Biochemist: A phenylalanine in the target's first helix sits right where the nanobody lands. The target is an AbiEii/AbiGii toxin family nucleotidyl transferase from Ignavibacteria.

Target sequence: MEDLFSKFLELTKELKNQQVEYVLIGGMAINLHGFARNTEDIDLFVQPDELNIEKLRTALFNVFHDEQLEEITINELEKYSVIRYGSEFGFFIDLITRIGEKFNYEDLRWNEMKIDDCVIRVADVETLYKLKEKTYREIDAMDLRFLQMKMKNKND

Starting nanobody: EVQLVESGGGVVQPGGSLRLSCAASGSIRYVLTRAWYRQAPGKQRELVALINLAGDTDSADSVKGRFTISRVNAKDTVYLQMNSLRPEDTALYYCYMFRFQGSEAVPYWGQGTLVTVSS

The two are predicted to dock like this:
């Protein structure tokens, strides 16, 4: 049985093996911080340089074996705010190099989270809050409430 | 299918301690979140404490410093150590776990164990 979390871990191991510069954001990052809610995609904020995107393509290909992944180039990532890859397993990989005019890769703070033998770069709670704080979707409001709680507990 | 079973609830005087336990009736792989919730009569269910896959913990302000969540890797058992109990801690305490099954997010809830704090 192919489940989202097992495939996600396989991807994170390969991202580490290829030394891809990325930060996990979005719903899966919030799940890893402890908030249980549905997520149907894996959101990766990636450093937008040619060498890093080459490593990213290799990592994705080693997990998904899909020739369409060759179309993920630095030029395409410069054209679009999000490039979405639809996996044959029924979930999406979103590749992001900027969010609005405010967030580039260098603006993200992250910590390593160790799960089994996987080490994952996960956006910290403050970064996730900043990425979501100006949205009106109901699910984002619940995410924001959870993130606010975690930030308060971290500060005592 | 898989069910969560709480134990350890009871009646205790203010200032006392209790340790709640939660065990699954079968094996659950890759549980992302283990938590305790509670619900007092007439109130909404609220998060008490959680522990994630990496072992990081978090707790509600109202129990911070008094309650500690923990887990035992080998048995997939989660505990809530409750110290310095107060009358306002009186509630049904629910075990909660969350995992993905296929591409679907699946929550698991226990039936609850009653904690009563009274003099």
């Amino acid at each position: 049985m192919e489940d989202l979390f097992s495939k996600f871990l396989e991807l994170t191991k390969e991202l580490k093996n290829q030394q891809v510069e990325y930060v996990l954001i979005g719903g899966m990052a919030i799940n890893l911080h402890g908030f249980a809610r549905n997520t149907e995609d894996i959101d990766l904020f990636v450093q937008p340089d040619e060498l890093n995107i080459e490593k990213l393509r290799t990592a994705l290909f080693n997990v998904f074996h899909d020739e369409q992944l060759e179309e993920i180039t630095i030029n395409e990532l410069e054209k679009y705010s999000v490039i979405r890859y639809g996996s044959e397993f029924g979930f999406f990989i979103d590749l992001i190099t900027r969010i609005g005019e405010k967030f580039n890769y260098e603006d993200l703070r992250w910590n390593e989270m160790k799960i089994d033998d996987c080490v994952i770069r996960v956006a910290d709670v403050e970064t996730l809050y900043k990425l979501k704080e100006k949205t009106y979707r109901e699910i984002d409001a619940m995410d924001l409430r959870f993130l606010q709680m975690k930030m308060k507990n971290k500060n005592d | 299918e898989v069910q969560l079973v709480e134990s350890g609830g009871g009646v205790v005087q203010p200032g006392g301690s209790l340790r709640l336990s939660c065990a699954a009736s079968g094996s659950i792989r890759y549980v992302l979140t283990r938590a305790w919730y509670r619900q007092a009569p007439g109130k909404q269910r609220e998060l008490v404490a959680l522990i994630n896959l990496a072992g990081d913990t978090d707790s509600a302000d109202s129990v911070k410093g008094r309650f500690t969540i923990s887990r035992v890797n080998a048995k997939d058992t989660v505990y809530l150590q409750m110290n310095s109990l107060r009358p306002e801690d009186t509630a049904l305490y629910y075990c909660y776990m969350f995992r993905f099954q296929g591409s679907e997010a699946v929550p698991y809830w226990g039936q609850g164990t009653l904690v009563t704090v009274s003099s």

How do they meet?

Structural biologist: Every structure and binding effect here is inferred by computation, not observed. Numbering runs sequentially along each chain, without an antibody scheme. That phenylalanine is Phe5, and all three nanobody CDRs touch it. CDR1 and CDR3 also meet the target's Gly34–Thr39 loop, while CDR2 and the framework reach the helix bearing Lys150. Each mutant is built on, and compared with, the best design so far, the incumbent.

Biochemist: What does Ser59→Tyr do in CDR2?

Structural biologist: It is predicted to be harmless, but no improvement. Either residue hydrogen-bonds to target Asn153 through its backbone, so the side chain probably matters little. Serine stays.

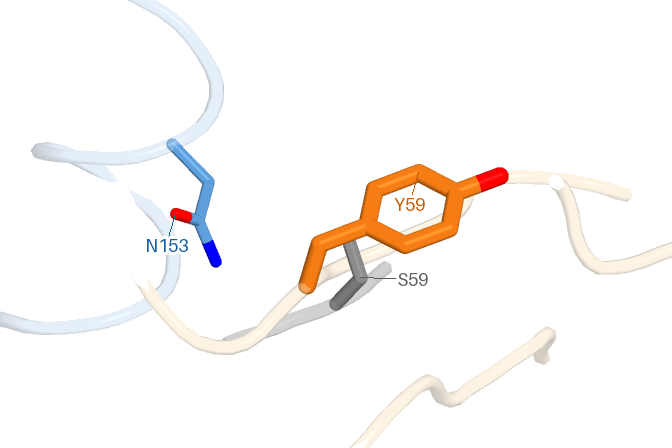
Ser59→Tyr near target Asn153, with the old side chain gray, the new one orange and target residues blue. Dashes in these pictures mark polar contacts in a single prediction; the text counts only contacts that most of the models share.

Biochemist: And Leu32→Asn + Asp56→Tyr + Asp58→Trp, across CDR1 and CDR2?

Structural biologist: The calculation strongly disfavors them and cannot place the mutant reliably. In the incumbent, nanobody Leu32 rests against target Phe5 and Asn31, Asp56 grazes Met113, and Asp58 forms a salt bridge with Lys150 and a hydrogen bond with Asn153. Tryptophan cannot form that bridge, but no single substitution can be blamed.

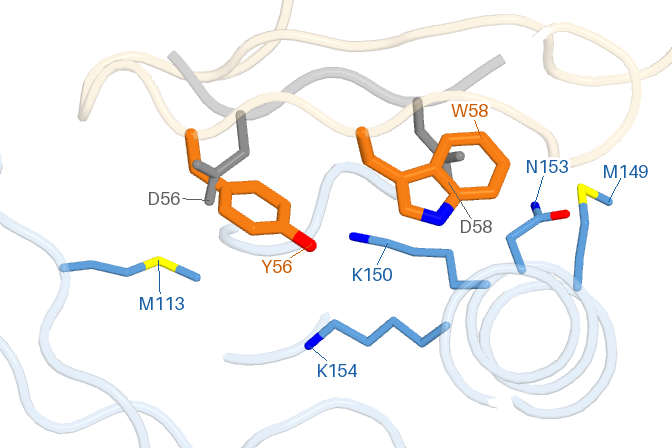
Asp58→Trp and Asp56→Tyr, with target Met113, Lys150 and Asn153.

Biochemist: What about Asp58→Glu alone?

Structural biologist: It is predicted to weaken binding, and the pose is uncertain. The charge survives, so I infer that aspartate's shorter reach suits target Lys150 and Asn153.

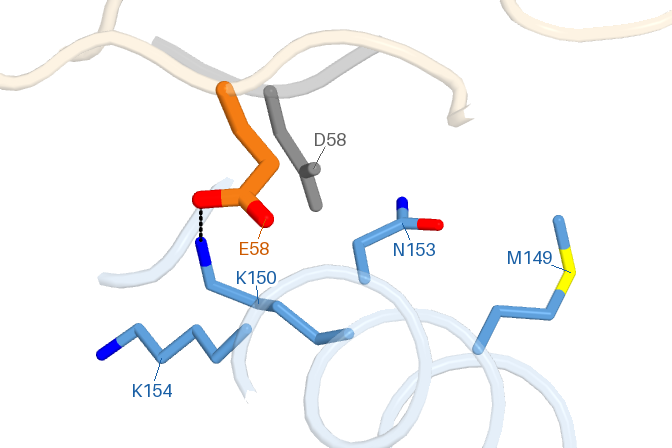
Asp58→Glu beside target Lys150 and Asn153.

Biochemist: How does Leu32→Phe + Leu50→Pro + Arg99→His fare, with one substitution per CDR?

Structural biologist: It is predicted to be very harmful, leaving no dependable pose. Nanobody Leu50 only brushes target His33, Gly34 and Phe146, and Arg99 hardly reaches Asp3. Proline might distort the nanobody's strand, or phenylalanine might crowd target Phe5 and Asn31; these effects cannot be separated.

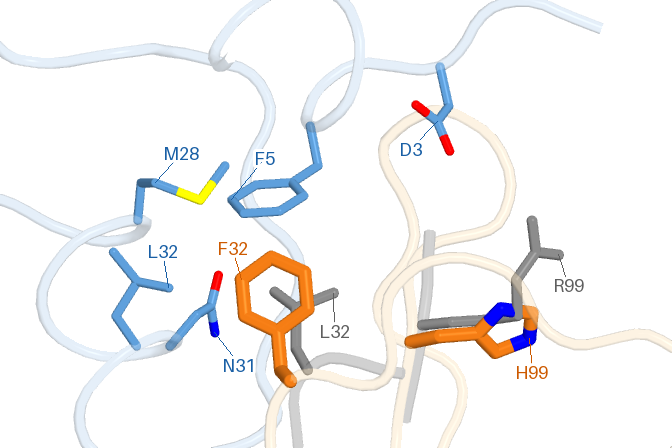
Leu32→Phe and Arg99→His, with target Asp3, Phe5 and Asn31.

Biochemist: Ser103→Leu, in CDR3?

Structural biologist: The calculation favors it, and it becomes the incumbent. Serine scarcely meets target Leu4, whereas leucine packs against Leu4 and Phe91, plausibly burying hydrophobic surface. The gain comes despite framework Asp61 now lying near the like-charged target Asp156.

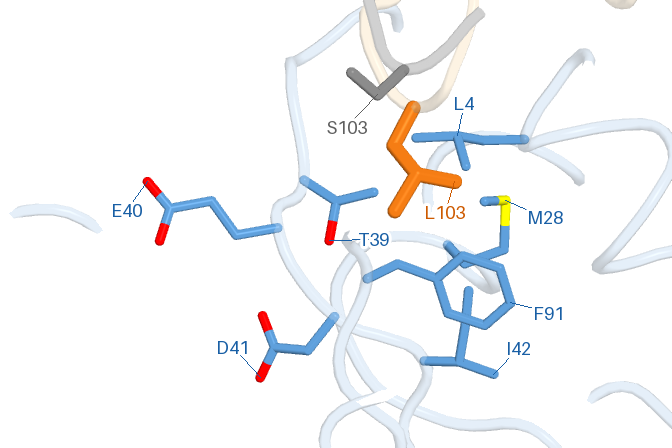
Ser103→Leu near target Leu4, Ile42 and Phe91, with the old binder laid onto the new pose.

Biochemist: What happens with Tyr30→Glu in CDR1?

Structural biologist: Binding is predicted to weaken sharply, and no trustworthy pose emerges. Tyrosine lies against target Phe5 and Leu9, a greasy patch that probably accommodates a carboxylate poorly.

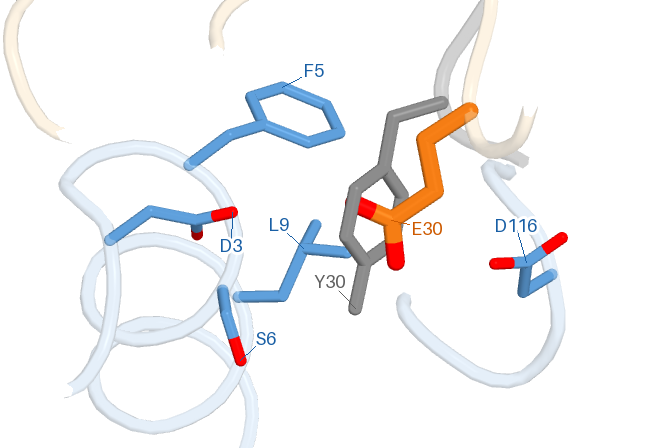
Tyr30→Glu, with target Asp3, Phe5 and Leu9.

Biochemist: And Leu53→Ile in CDR2?

Structural biologist: That is predicted to strengthen binding, so it joins Leu103 in the incumbent. Leucine packs against target Ile115, while isoleucine only skims Leu32, Met113, Lys114 and Ile115. Those lighter contacts do not explain the gain.

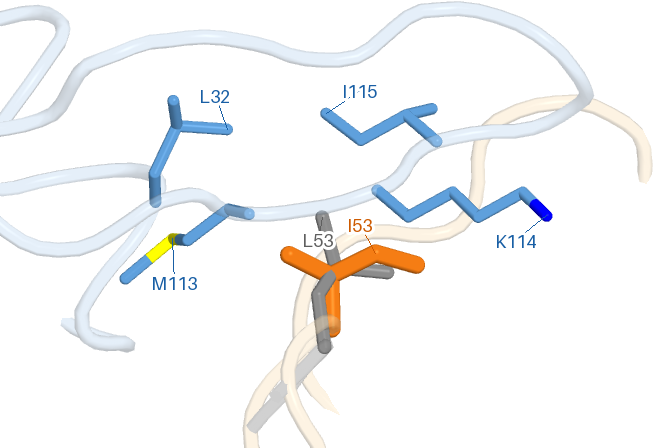
Leu53→Ile among target Leu32, Met113, Lys114 and Ile115.

Biochemist: What does Gln101→Lys do in CDR3?

Structural biologist: The predicted effect is neutral, so glutamine stays. It just grazes target Asp3, and lysine finds no lasting partner despite its opposite charge. Elsewhere, nanobody Asp58 gains packing with Asn153 and Lys64 with Asp156, without net benefit.

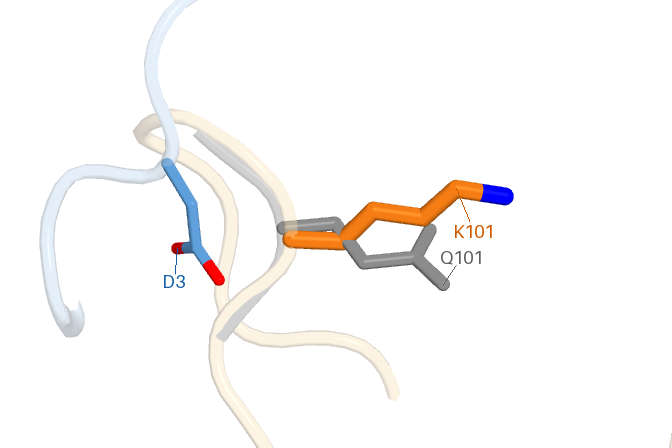
Gln101→Lys near target Asp3.

Biochemist: Thr33→Gln, in CDR1?

Structural biologist: It is heavily disfavored by the calculation, with the pose left unresolved. Threonine nestles against target Gly34 and hydrogen-bonds to its backbone. Glutamine can also donate hydrogen bonds, but is probably too long for such a close approach.

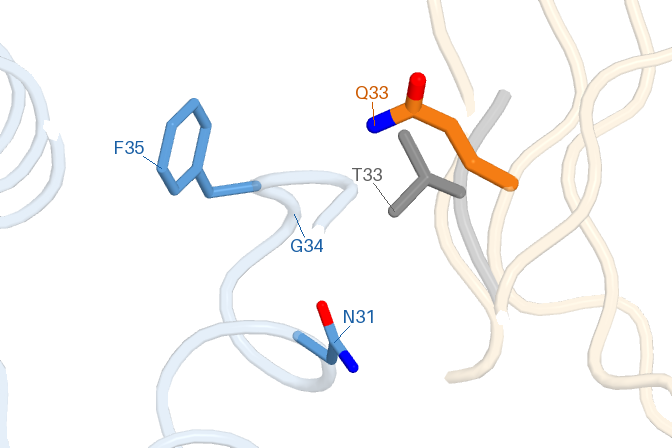
Thr33→Gln beside target Asn31, Gly34 and Phe35.

Biochemist: How about Tyr30→Ser?

Structural biologist: Serine is predicted to be harmful, though less so than glutamate. It still touches target Phe5 and adds a hydrogen bond to Asp3, but loses Leu9. The nanobody also gives up Arg29's salt bridge to Asp116, Leu47's contact with Met149, and the packing between the two chains' Leu32 residues. Both replacements suggest this patch prefers a large, mostly nonpolar side chain.

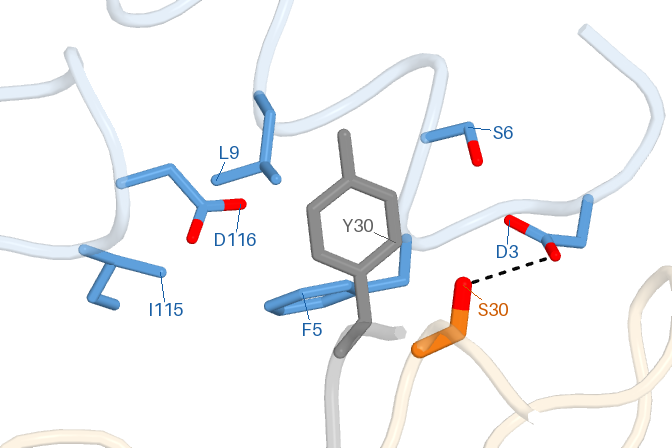
Tyr30→Ser, with target Asp3, Phe5, Leu9 and Asp116.

Biochemist: And Leu32→Glu + Tyr96→Phe + Arg99→Thr, in CDR1 and CDR3?

Structural biologist: Together they are predicted to weaken binding. Glutamate keeps contact with target Leu32 and adds Asn31, position 96 still only brushes Ala36, and position 99 remains unengaged. Nanobody Arg29 switches its salt bridge from Asp116 to Asp3, and CDR3 gains some packing, but Thr33 loses its hydrogen bond to Gly34. That loss may matter, though I cannot assign it to one substitution.

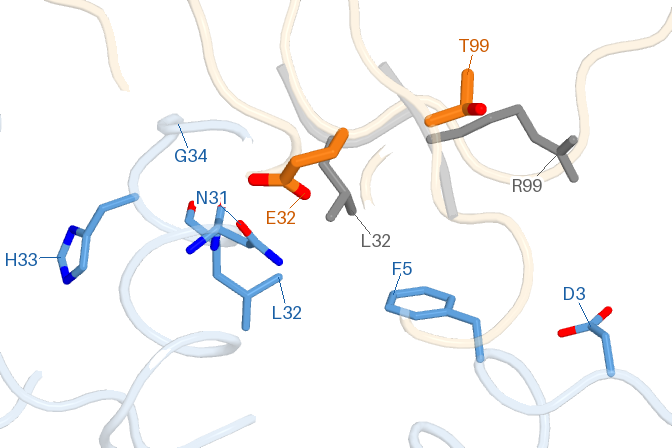
Leu32→Glu and Arg99→Thr, with target Asp3, Asn31, Leu32 and Gly34.

Biochemist: What of Phe100→Asn + Gly102→Asp + Leu103→Phe, all in CDR3?

Structural biologist: The combination is predicted to be helpful and becomes the incumbent, retaining Ile53. Phe100 covers target Phe5, Met28 and Asn31, whereas asparagine keeps only Phe5. Leu103, by now packing just on Phe91, gives way to a ring that contacts Leu4, Phe5, Phe8, Met28, Thr39, Glu40, Ile42 and Phe91, while its backbone hydrogen-bonds to Thr39's. Where glycine makes only glancing contact, Asp102 hydrogen-bonds with Asp3 and the Leu4 backbone, despite Asp3's like charge. The new ring seems to fill a hydrophobic pocket partly vacated by the old one, but none of these substitutions is assessed alone.

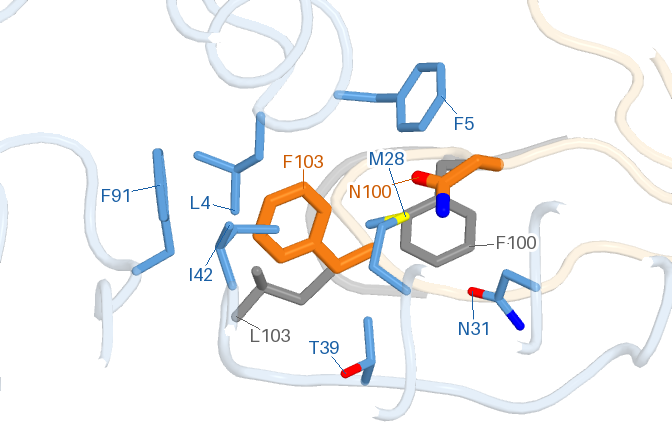
Leu103→Phe and Phe100→Asn, with target Leu4, Phe5, Met28, Ile42 and Phe91.

Biochemist: Leu50→Gln, in CDR2?

Structural biologist: It comes out harmless in the calculation, with no gain, so leucine remains. Both residues lightly touch target Phe146 and Met149, and glutamine trades a faint contact with Lys150 for one with Gly34. Such loose packing apparently tolerates a polar group.

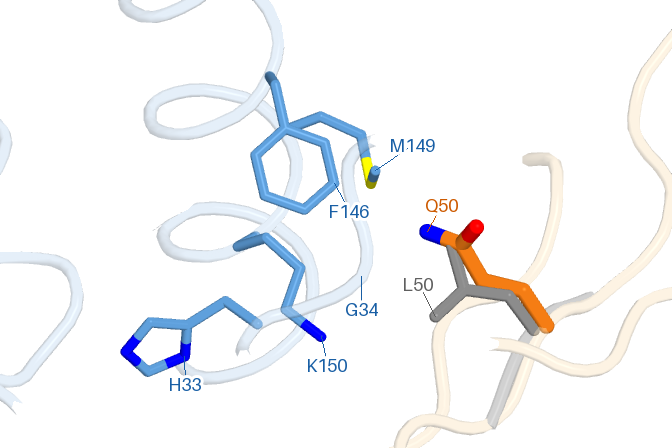
Leu50→Gln near target Gly34, Phe146, Met149 and Lys150.

Biochemist: What does Ala105→Leu do in CDR3?

Structural biologist: A large loss of binding is predicted. Leucine keeps alanine's packing against target Ala36 and Arg37 and its backbone hydrogen bond to Asn38. However, nanobody Leu32 loses Asn31, Ile53 loses Met113, and Phe103 loses Phe5. The extra bulk may shift the whole nanobody.

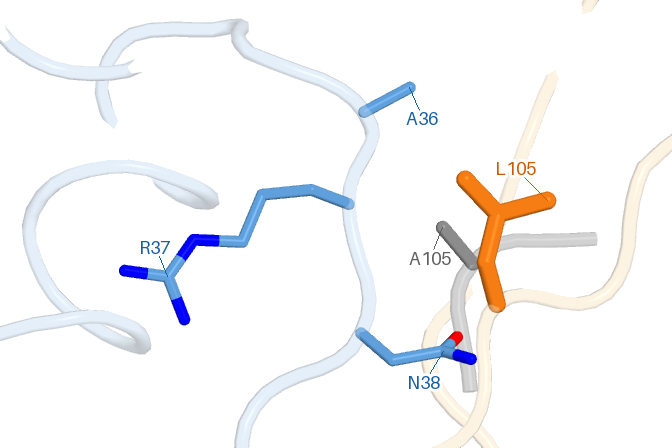
Ala105→Leu beside target Ala36, Arg37 and Asn38.

Biochemist: And Asn52→Leu in CDR2?

Structural biologist: The calculation disfavors it. Leucine still packs against target His33 but cannot make asparagine's hydrogen bond to that backbone. Nanobody Thr33 also comes away from Gly34, and Ile53 from target Leu32. New contacts from Tyr30 to Asp3 and from Lys64 to the Asn153 backbone apparently fail to compensate.

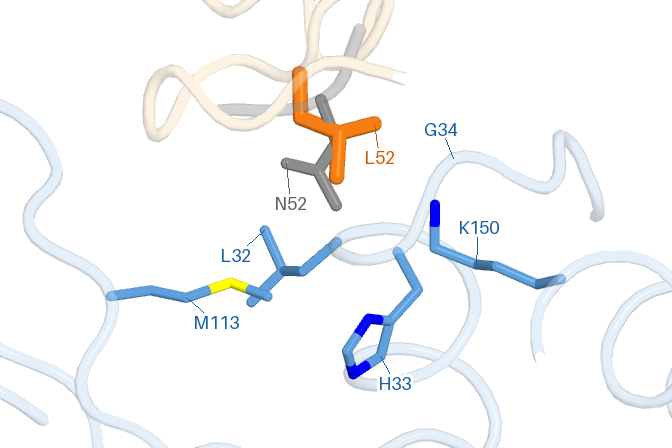
Asn52→Leu, with target Leu32, His33 and Gly34.

Biochemist: Which design is best overall?

Structural biologist: The one carrying Leu53→Ile + Phe100→Asn + Gly102→Asp + Ser103→Phe. It is predicted to bind far better than the starting nanobody, and its modelled interface is confident.

Final sequence: EVQLVESGGGVVQPGGSLRLSCAASGSIRYVLTRAWYRQAPGKQRELVALINIAGDTDSADSVKGRFTISRVNAKDTVYLQMNSLRPEDTALYYCYMFRNQDFEAVPYWGQGTLVTVSS

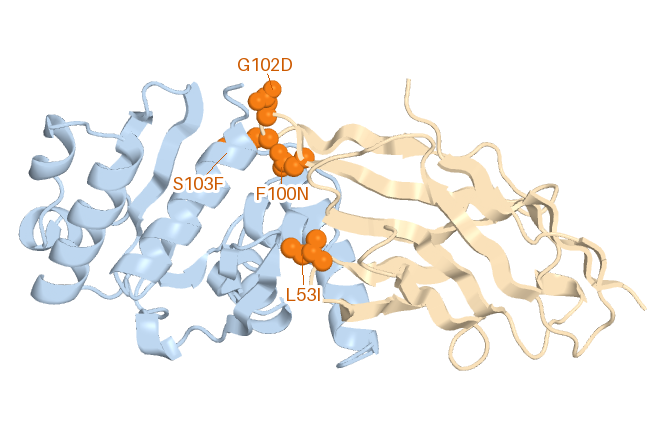
The whole final complex, with the target pale blue, the nanobody pale orange and side chains that differ from the start as orange spheres.

Biochemist: So what does this target want from a binder?

Structural biologist: The predictions favor hydrophobic cover around target Phe5. That means tyrosine at nanobody position 30 against Phe5 and Leu9, and a large nonpolar residue at 103 reaching Leu4 and Phe91, with phenylalanine favored in the company of Asn100 and Asp102. Isoleucine is preferred at 53, and the best design keeps leucine at 32.

Along the target's His33–Asn38 stretch, they favor compact residues: Thr33 and Asn52 to hydrogen-bond with the backbone, and Ala105 for a close fit. Asp58 supplies a short acidic partner for target Lys150 and Asn153. Nanobody positions 50, 59 and 101 tolerate the substitutions tried without benefiting. The calculations argue against an acidic or small polar residue at 30, longer side chains at 33, 58 or 105, and a nonpolar one at 52.